Nanobody substitutions against an Arthrobacter DUF488 family protein

An aspartate, set in a helix between a valine and a run of mostly small residues, was the landmark of this site on the target, a DUF488 family protein from Arthrobacter (possibly one domain of it). The binder was a nanobody, numbered here sequentially along its chain rather than by an antibody scheme. All structures and binding outcomes below were predicted by computer, and none was measured.

Target sequence: MAGIGGVTPSQLRLQRIYAEPDGGFRVLVDRLWPRGMSKARAELDEWFKDAAPSTELREWFGHRPERWEGFTRRYLQELENNDAVVDFAAQCAGRPETVLLFGARNEQENEAVVLRDYLLGRNLT

Starting binder: QVQLQESGGGLVQPGGSLRLSCAASGRFLRIKLASWFRQAPGKEREFVAVASWSGDSTFYADSVQGRFTVSRDDAKNTVYLQMNSLKPEDTAVYYCAILVAPESGRFRLYWGQGTQVTVSA

The two are predicted to dock like this:
Amino acid sequence: MAGIGGVTPSQLRLQRIYAEPDGGFRVLVDRLWPRGMSKARAELDEWFKDAAPSTELREWFGHRPERWEGFTRRYLQELENNDAVVDFAAQCAGRPETVLLFGARNEQENEAVVLRDYLLGRNLT
Amino acid sequence: QVQLQESGGGLVQPGGSLRLSCAASGRFLRIKLASWFRQAPGKEREFVAVASWSGDSTFYADSVQGRFTVSRDDAKNTVYLQMNSLKPEDTAVYYCAILVAPESGRFRLYWGQGTQVTVSA
Repeated sequence: MAGIGGVTPSQLRLQRIYAEPDGGFRVLVDRLWPRGMSKARAELDEWFKDAAPSTELREWFGHRPERWEGFTRRYLQELENNDAVVDFAAQCAGRPETVLLFGARNEQENEAVVLRDYLLGRNLT
Repeated sequence: QVQLQESGGGLVQPGGSLRLSCAASGRFLRIKLASWFRQAPGKEREFVAVASWSGDSTFYADSVQGRFTVSRDDAKNTVYLQMNSLKPEDTAVYYCAILVAPESGRFRLYWGQGTQVTVSA
């Protein structure tokens, strides 16, 4: 099933920004620039921070596994009222592949996972 | 409750034009995003075009870039797909999908029933 704006699973890929670049339209989705990363190494096409979790939510989460469920719920609420994510979904639908880049070490429990699922419509009613 | 009515499909010769319409009914509609898809017999549904009300931008699949144009009439809650320089390869059922922000609650995605476009010599 197509997500927001018609985005499909094949159009969205997650990758840690520290991994070797391997194609696609590369978008950093963290609010803060990743420690130790240069712009030359990142090879970004875009830094899209307007849909990143609020500073307050990010600091509250603090990468604590026990707070993951609460983080997901609160971040989804922030996305539901964020017109920037609607425009971003439209852009993603128009590209063969967008790679959502993130800095977090935990590749399963991070903001990019939530954002990808949201763009795919997995949390829409 | 939102209902979508697609129209404007039909039979046209190569090189011809058609304009598809997708009219959304409902009170207090806030359309945030509208998309067009198409599905040819035996093929998967594919993206055609999208218009975002946020940022007022449009994007197109490579196969239709420069030939198709998405537009809208906000007073009528209607989205259009102007299709020019049509080719036999454009033959498909075309669907619209609209993302709506209700007065309260989450964004909701609605789909139309589809309209047939046939491009034949």

That aspartate was D87. In the starting model, the binder's S52 and S57 hydrogen-bonded to it, K32 formed a salt bridge with the target's D83, and L33, V50, F59, F47 and L99 covered the target's helical stretch from V86 to G94. The binder's R106 and F107, in CDR3, met the target's E80, while S35, F37 and W111 lay along the target's N-terminal loop. Every substitution was in the binder, and each trial was built on and compared with the best design so far.

In the presence of L33V+S52G+F59L, the first trial, predicted binding appeared greatly diminished. No reliable binding pose emerged, so only the old contacts could be read. L33 in CDR1 had rested on the target's G5, V86 and A90, while in CDR2 S52 had bonded to D87 and F59 had covered A90 and Q91. Shortening two hydrophobic side chains and removing a hydroxyl probably took too much from the center of the interface. The starting design was kept.

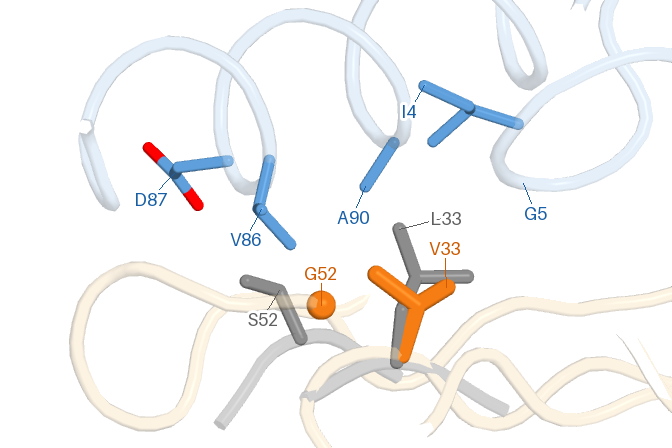
L33V and S52G, with the variant laid onto the earlier pose near target I4, G5, V86, D87 and A90; old side chains are gray, new ones orange and target residues blue. Throughout, dashed lines are the polar contacts of just the one model drawn; the text goes by what most predictions agree on, which may be fewer bonds.

What happened to predicted binding with L99V+R106N, both in CDR3, was that it went down. Position 99 traded the target's V86 for I4. N106 kept the arginine's contact with E80 and its hydrogen bond to the N123 backbone, and added L124, but the binder's F107 lost its backbone hydrogen bond to E80. That loss or the uncovering of V86 may have outweighed the new contacts, and the pair was dropped.

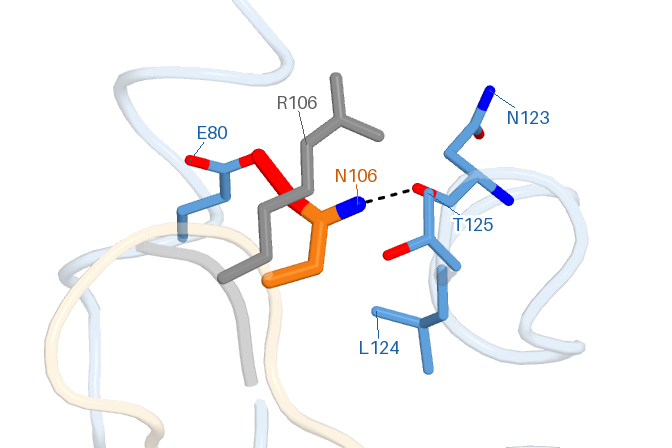
R106N beside target E80, N123, L124 and T125.

Modelled binding with L33E+F107D worsened sharply, and the binder could not be placed with confidence. L33 and F107 had both touched the target's V86, with F107 also meeting E80. The substitutions put two carboxylates beside a nonpolar patch flanked by acidic residues, where burial of charge and repulsion were both likely costs. Neither was retained.

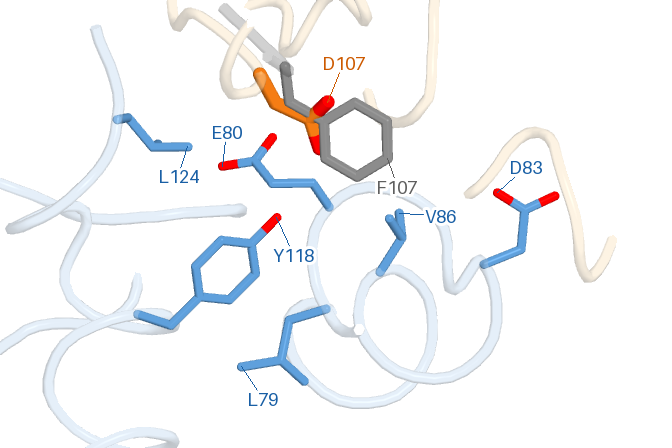
F107D, with the variant laid onto the earlier pose near target L79, E80, D83, V86, Y118 and L124.

The next trial placed L33E+R108K+L109G in the binder, which greatly weakened predicted binding and again left the pose uncertain. R108 had only grazed the target's T125, and L109 its A2 and G3. L33 had the more substantial contacts, making glutamate against V86 and A90 the likeliest cause, although glycine could also have loosened CDR3. The starting design still stood.

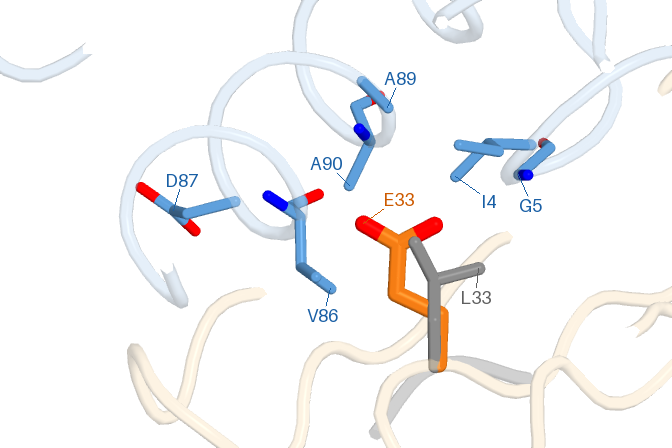
L33E, with the variant laid onto the earlier pose near target I4, G5, V86, D87, A89 and A90.

The V50A+R106S variant gained a great deal of predicted affinity. V50 had pressed against the target's A90, which alanine only brushed. Serine at 106 replaced the arginine's contacts with E80 and the N123 backbone with a hydrogen bond to E80. The binder's F59 now reached D87, although L33 lost contact with G5, and S35 and S54 lost hydrogen bonds to the backbones of G5 and D83. Smaller side chains may have let the binder settle better against the helix, but the two effects could not be separated. This became the best design so far, and both substitutions were carried forward.

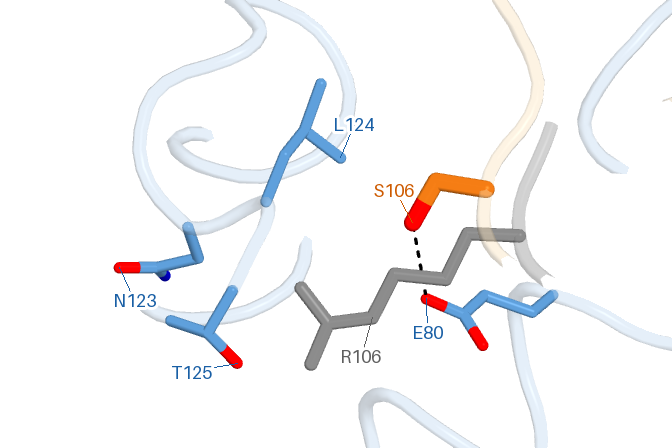
R106S beside target E80, N123, L124 and T125.

The R30T+K32Y+S106R variant's computed affinity for the target decreased steeply, with no dependable pose. R30 in CDR1 had made no lasting contact, but K32 had supplied the salt bridge to the target's D83, which uncharged tyrosine could not reproduce. Restoring arginine also removed the serine that bonded to E80. Either change could have mattered, and the trial was set aside.

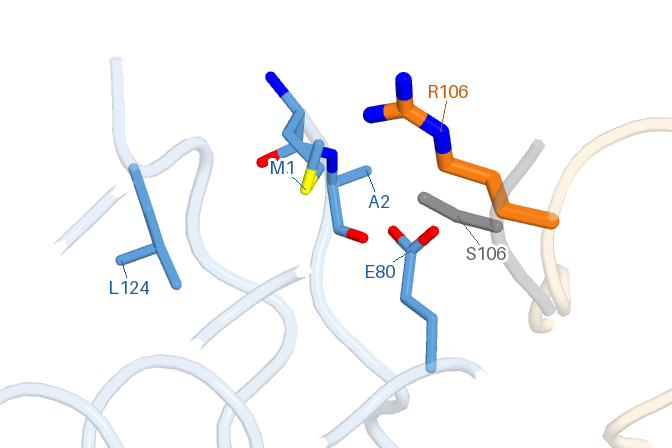
S106R with target M1, A2, E80 and L124.

In the presence of S54D+G105N+S106A, modelled binding appeared much diminished. The pose shifted, and none of the three new residues held a steady contact. S54 had lain against the target's D83, so aspartate there probably met repulsion, while alanine lacked the hydroxyl that had bonded to E80. Position 105 had made no steady contact before either. The binder's F37 and L99 also came away from G6 and I4, and the variant was discarded.

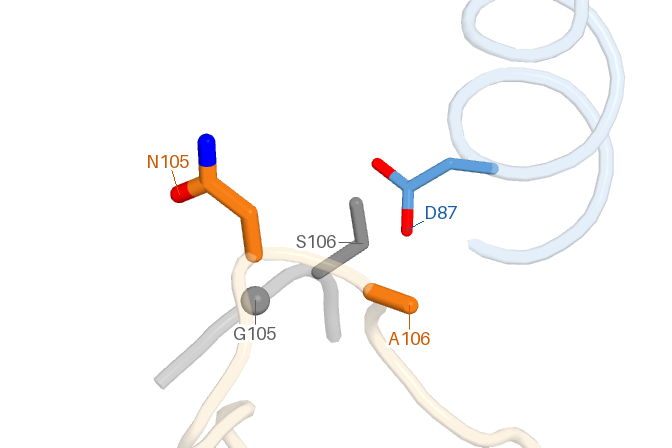
S106A and G105N, with the old binder laid onto the new pose and target D87 drawn.

With S35G+A50M, what happened to predicted binding was that it went far down. Glycine gave up the faint contact of S35 with the target's G5. Methionine made fuller contact with A90 than alanine had, and the binder's F107 picked up Y118, so the contacts alone did not explain the decline. Together with the V50A trial, this suggested limited room at position 50, though glycine may also have destabilized the nanobody's strand. S35 and A50 stayed.

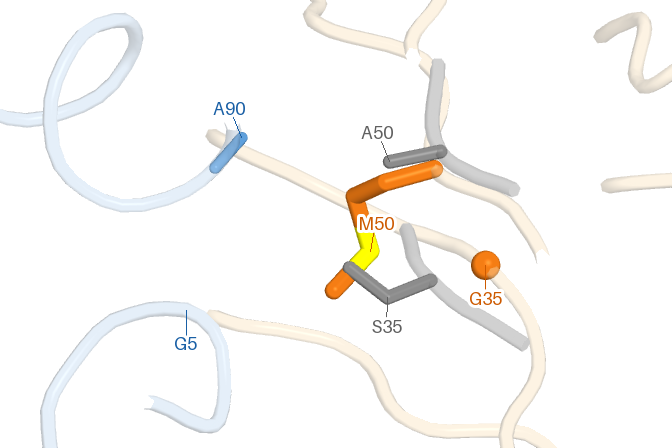
A50M and S35G beside target G5 and A90.

Predicted binding with S106I+L109H worsened greatly. Histidine skimmed the target's G3, G5 and G6 just as leucine had. Isoleucine exchanged the hydrogen bond to E80 for nonpolar contact with L124 and T125. That was the clearer change, and it suggested that hydrophobic contact with the target's tail was a poor replacement for a polar partner to E80. The pair was not kept.

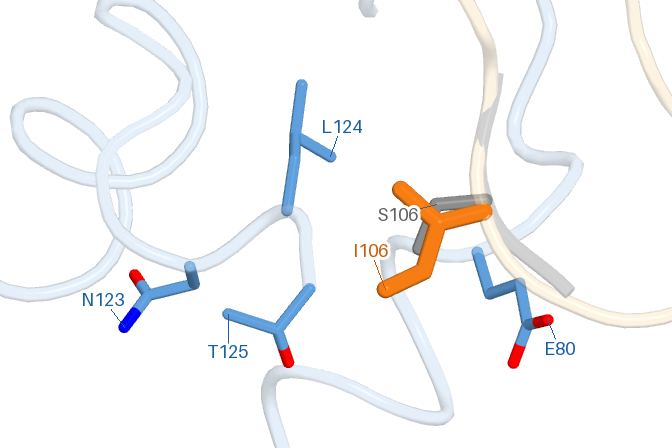
S106I beside target E80, N123, L124 and T125.

Introducing L33E+S52D+S106R into the binder weakened computed binding severely, leaving no trustworthy pose. Glutamate again replaced the leucine over the target's V86 and A90, aspartate set a negative charge where S52 had bonded to D87, and the serine partner of E80 was gone. Two new acids facing an acidic helix were a plausible cause. The best design so far was unchanged.

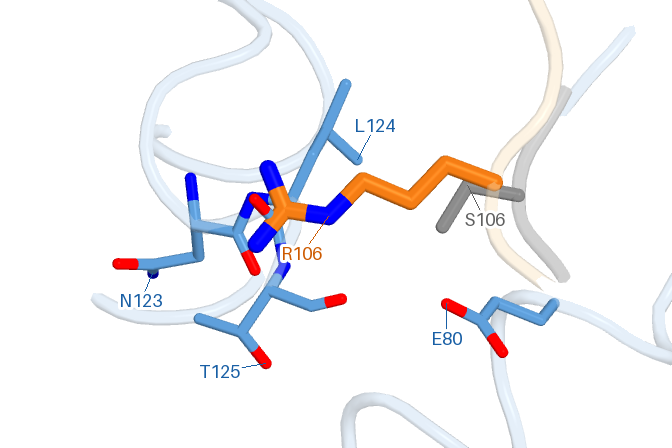
S106R, with the variant laid onto the earlier pose near target E80, N123, L124 and T125.

The G55V+F59Q+S106R variant lost much of its predicted affinity. Valine at 55 in CDR2 gained a contact with the target's D87, though a nonpolar group offers a carboxylate little. Glutamine kept the phenylalanine's contacts with A90 and Q91 but not D87, and arginine lay against E80 without the serine's hydrogen bond. Losing the aromatic ring and that bond could both have contributed. None of the three was carried forward.

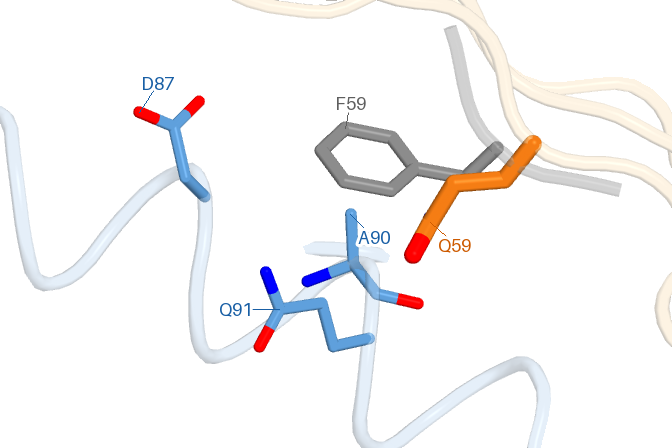
F59Q beside target D87, A90 and Q91.

The F59Y+G105W variant's modelled affinity for the target decreased. Tyrosine preserved the contacts with the target's D87, A90 and Q91 and added a hydrogen bond to D87, while position 105 remained without a steady partner. The contacts did not account for this result. Tryptophan may have strained a CDR3 turn suited to glycine, so the tyrosine could not be judged alone. Both were dropped.

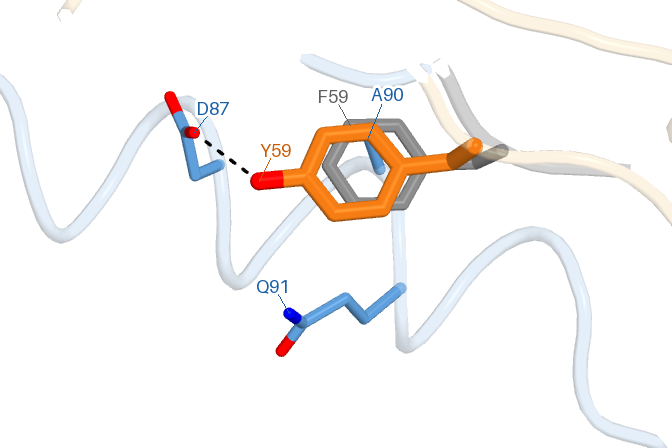
F59Y beside target D87, A90 and Q91.

In the presence of G105V+S106W+L109I, predicted binding appeared heavily diminished, and no convincing pose was found. G105 had made no stable contact and L109 only slight ones with the target's N-terminal loop, whereas S106 had bonded to E80. A bulky indole there, next to a branched residue in place of glycine, may have distorted CDR3. The trial was not retained.

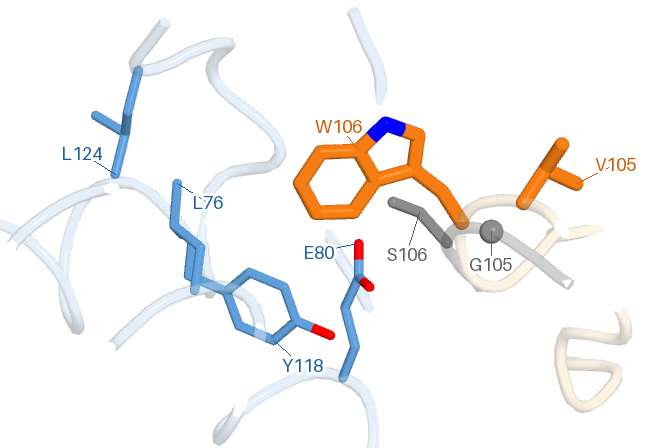
S106W and G105V with target L76, E80, Y118 and L124.

What happened to predicted binding with D56S+A101L+F107V was that it went up. Positions 56 in CDR2 and 101 in CDR3 had no steady target contact before or after. F107 had leaned on the target's V86, whereas V107 made a backbone hydrogen bond to E80. In this model the neighboring S106 bonded to T125 as well as E80, and touched L124. The smaller valine may have let the loop seat better, and removing D56 may have eased repulsion from the acidic helix, but no single substitution could be credited. All three were carried into the new best design so far.

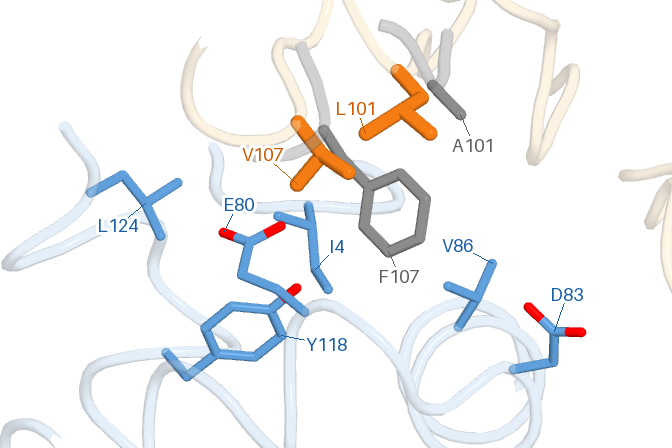
F107V and A101L with target I4, E80, D83, V86, Y118 and L124.

Computed binding with S52K+F59V+S106L worsened drastically, and the model gave no credible placement. Lysine could in principle pair with the target's D87, but it was probably too long for the space S52 had occupied. Valine removed the ring covering D87, A90 and Q91, and leucine could not make the serine's hydrogen bonds to E80 and T125. These substitutions were discarded.

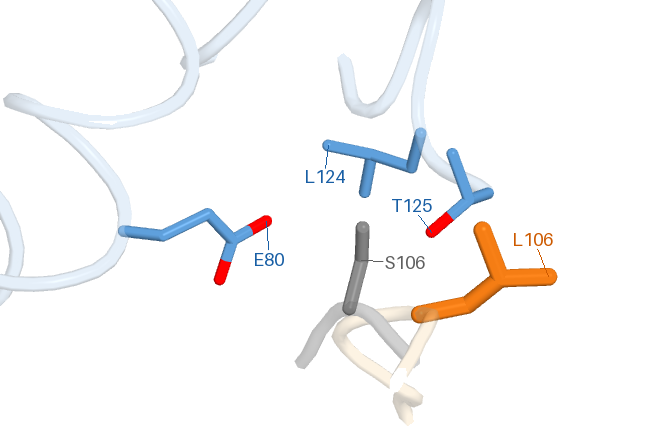
S106L, with the variant laid onto the earlier pose near target E80, L124 and T125.

The best design overall was V50A+D56S+A101L+R106S+F107V, which had a confidently modelled interface and was predicted to bind far better than the start.

Final binder: QVQLQESGGGLVQPGGSLRLSCAASGRFLRIKLASWFRQAPGKEREFVAAASWSGSSTFYADSVQGRFTVSRDDAKNTVYLQMNSLKPEDTAVYYCAILVLPESGSVRLYWGQGTQVTVSA

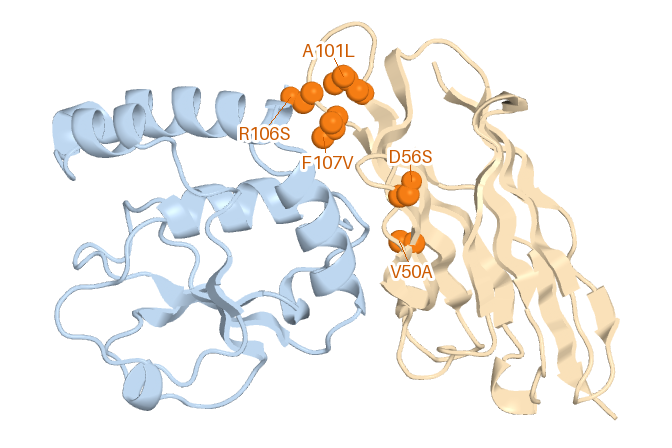
The whole final complex, with the target pale blue, the binder pale orange and the side chains that differ from the start as orange spheres.

The predictions favored a binder that covered the helix's nonpolar face and gave its acidic residues well-fitted partners. The binder's L33 and L99 met the target's V86, with L33 also on A90 and L99 on I4. Aromatic F59 covered D87, A90 and Q91, F47 covered A93 and G94, and F37 met G6. The favored polar partners were lysine at 32 for D83, a small hydroxyl at 52 for D87, serine at 106 for E80 and T125, and the backbone of 107 for E80. Alanine at 50 and valine at 107 accompanied the predicted gains.

The predictions disfavored variants with new acids at binder positions 33, 52, 54 or 107, a long side chain at 50, a nonaromatic residue at 59, or any tested replacement for G105 or S106. Because substitutions always came in groups, these preferences remained inferences, and added contacts alone did not ensure better predicted binding.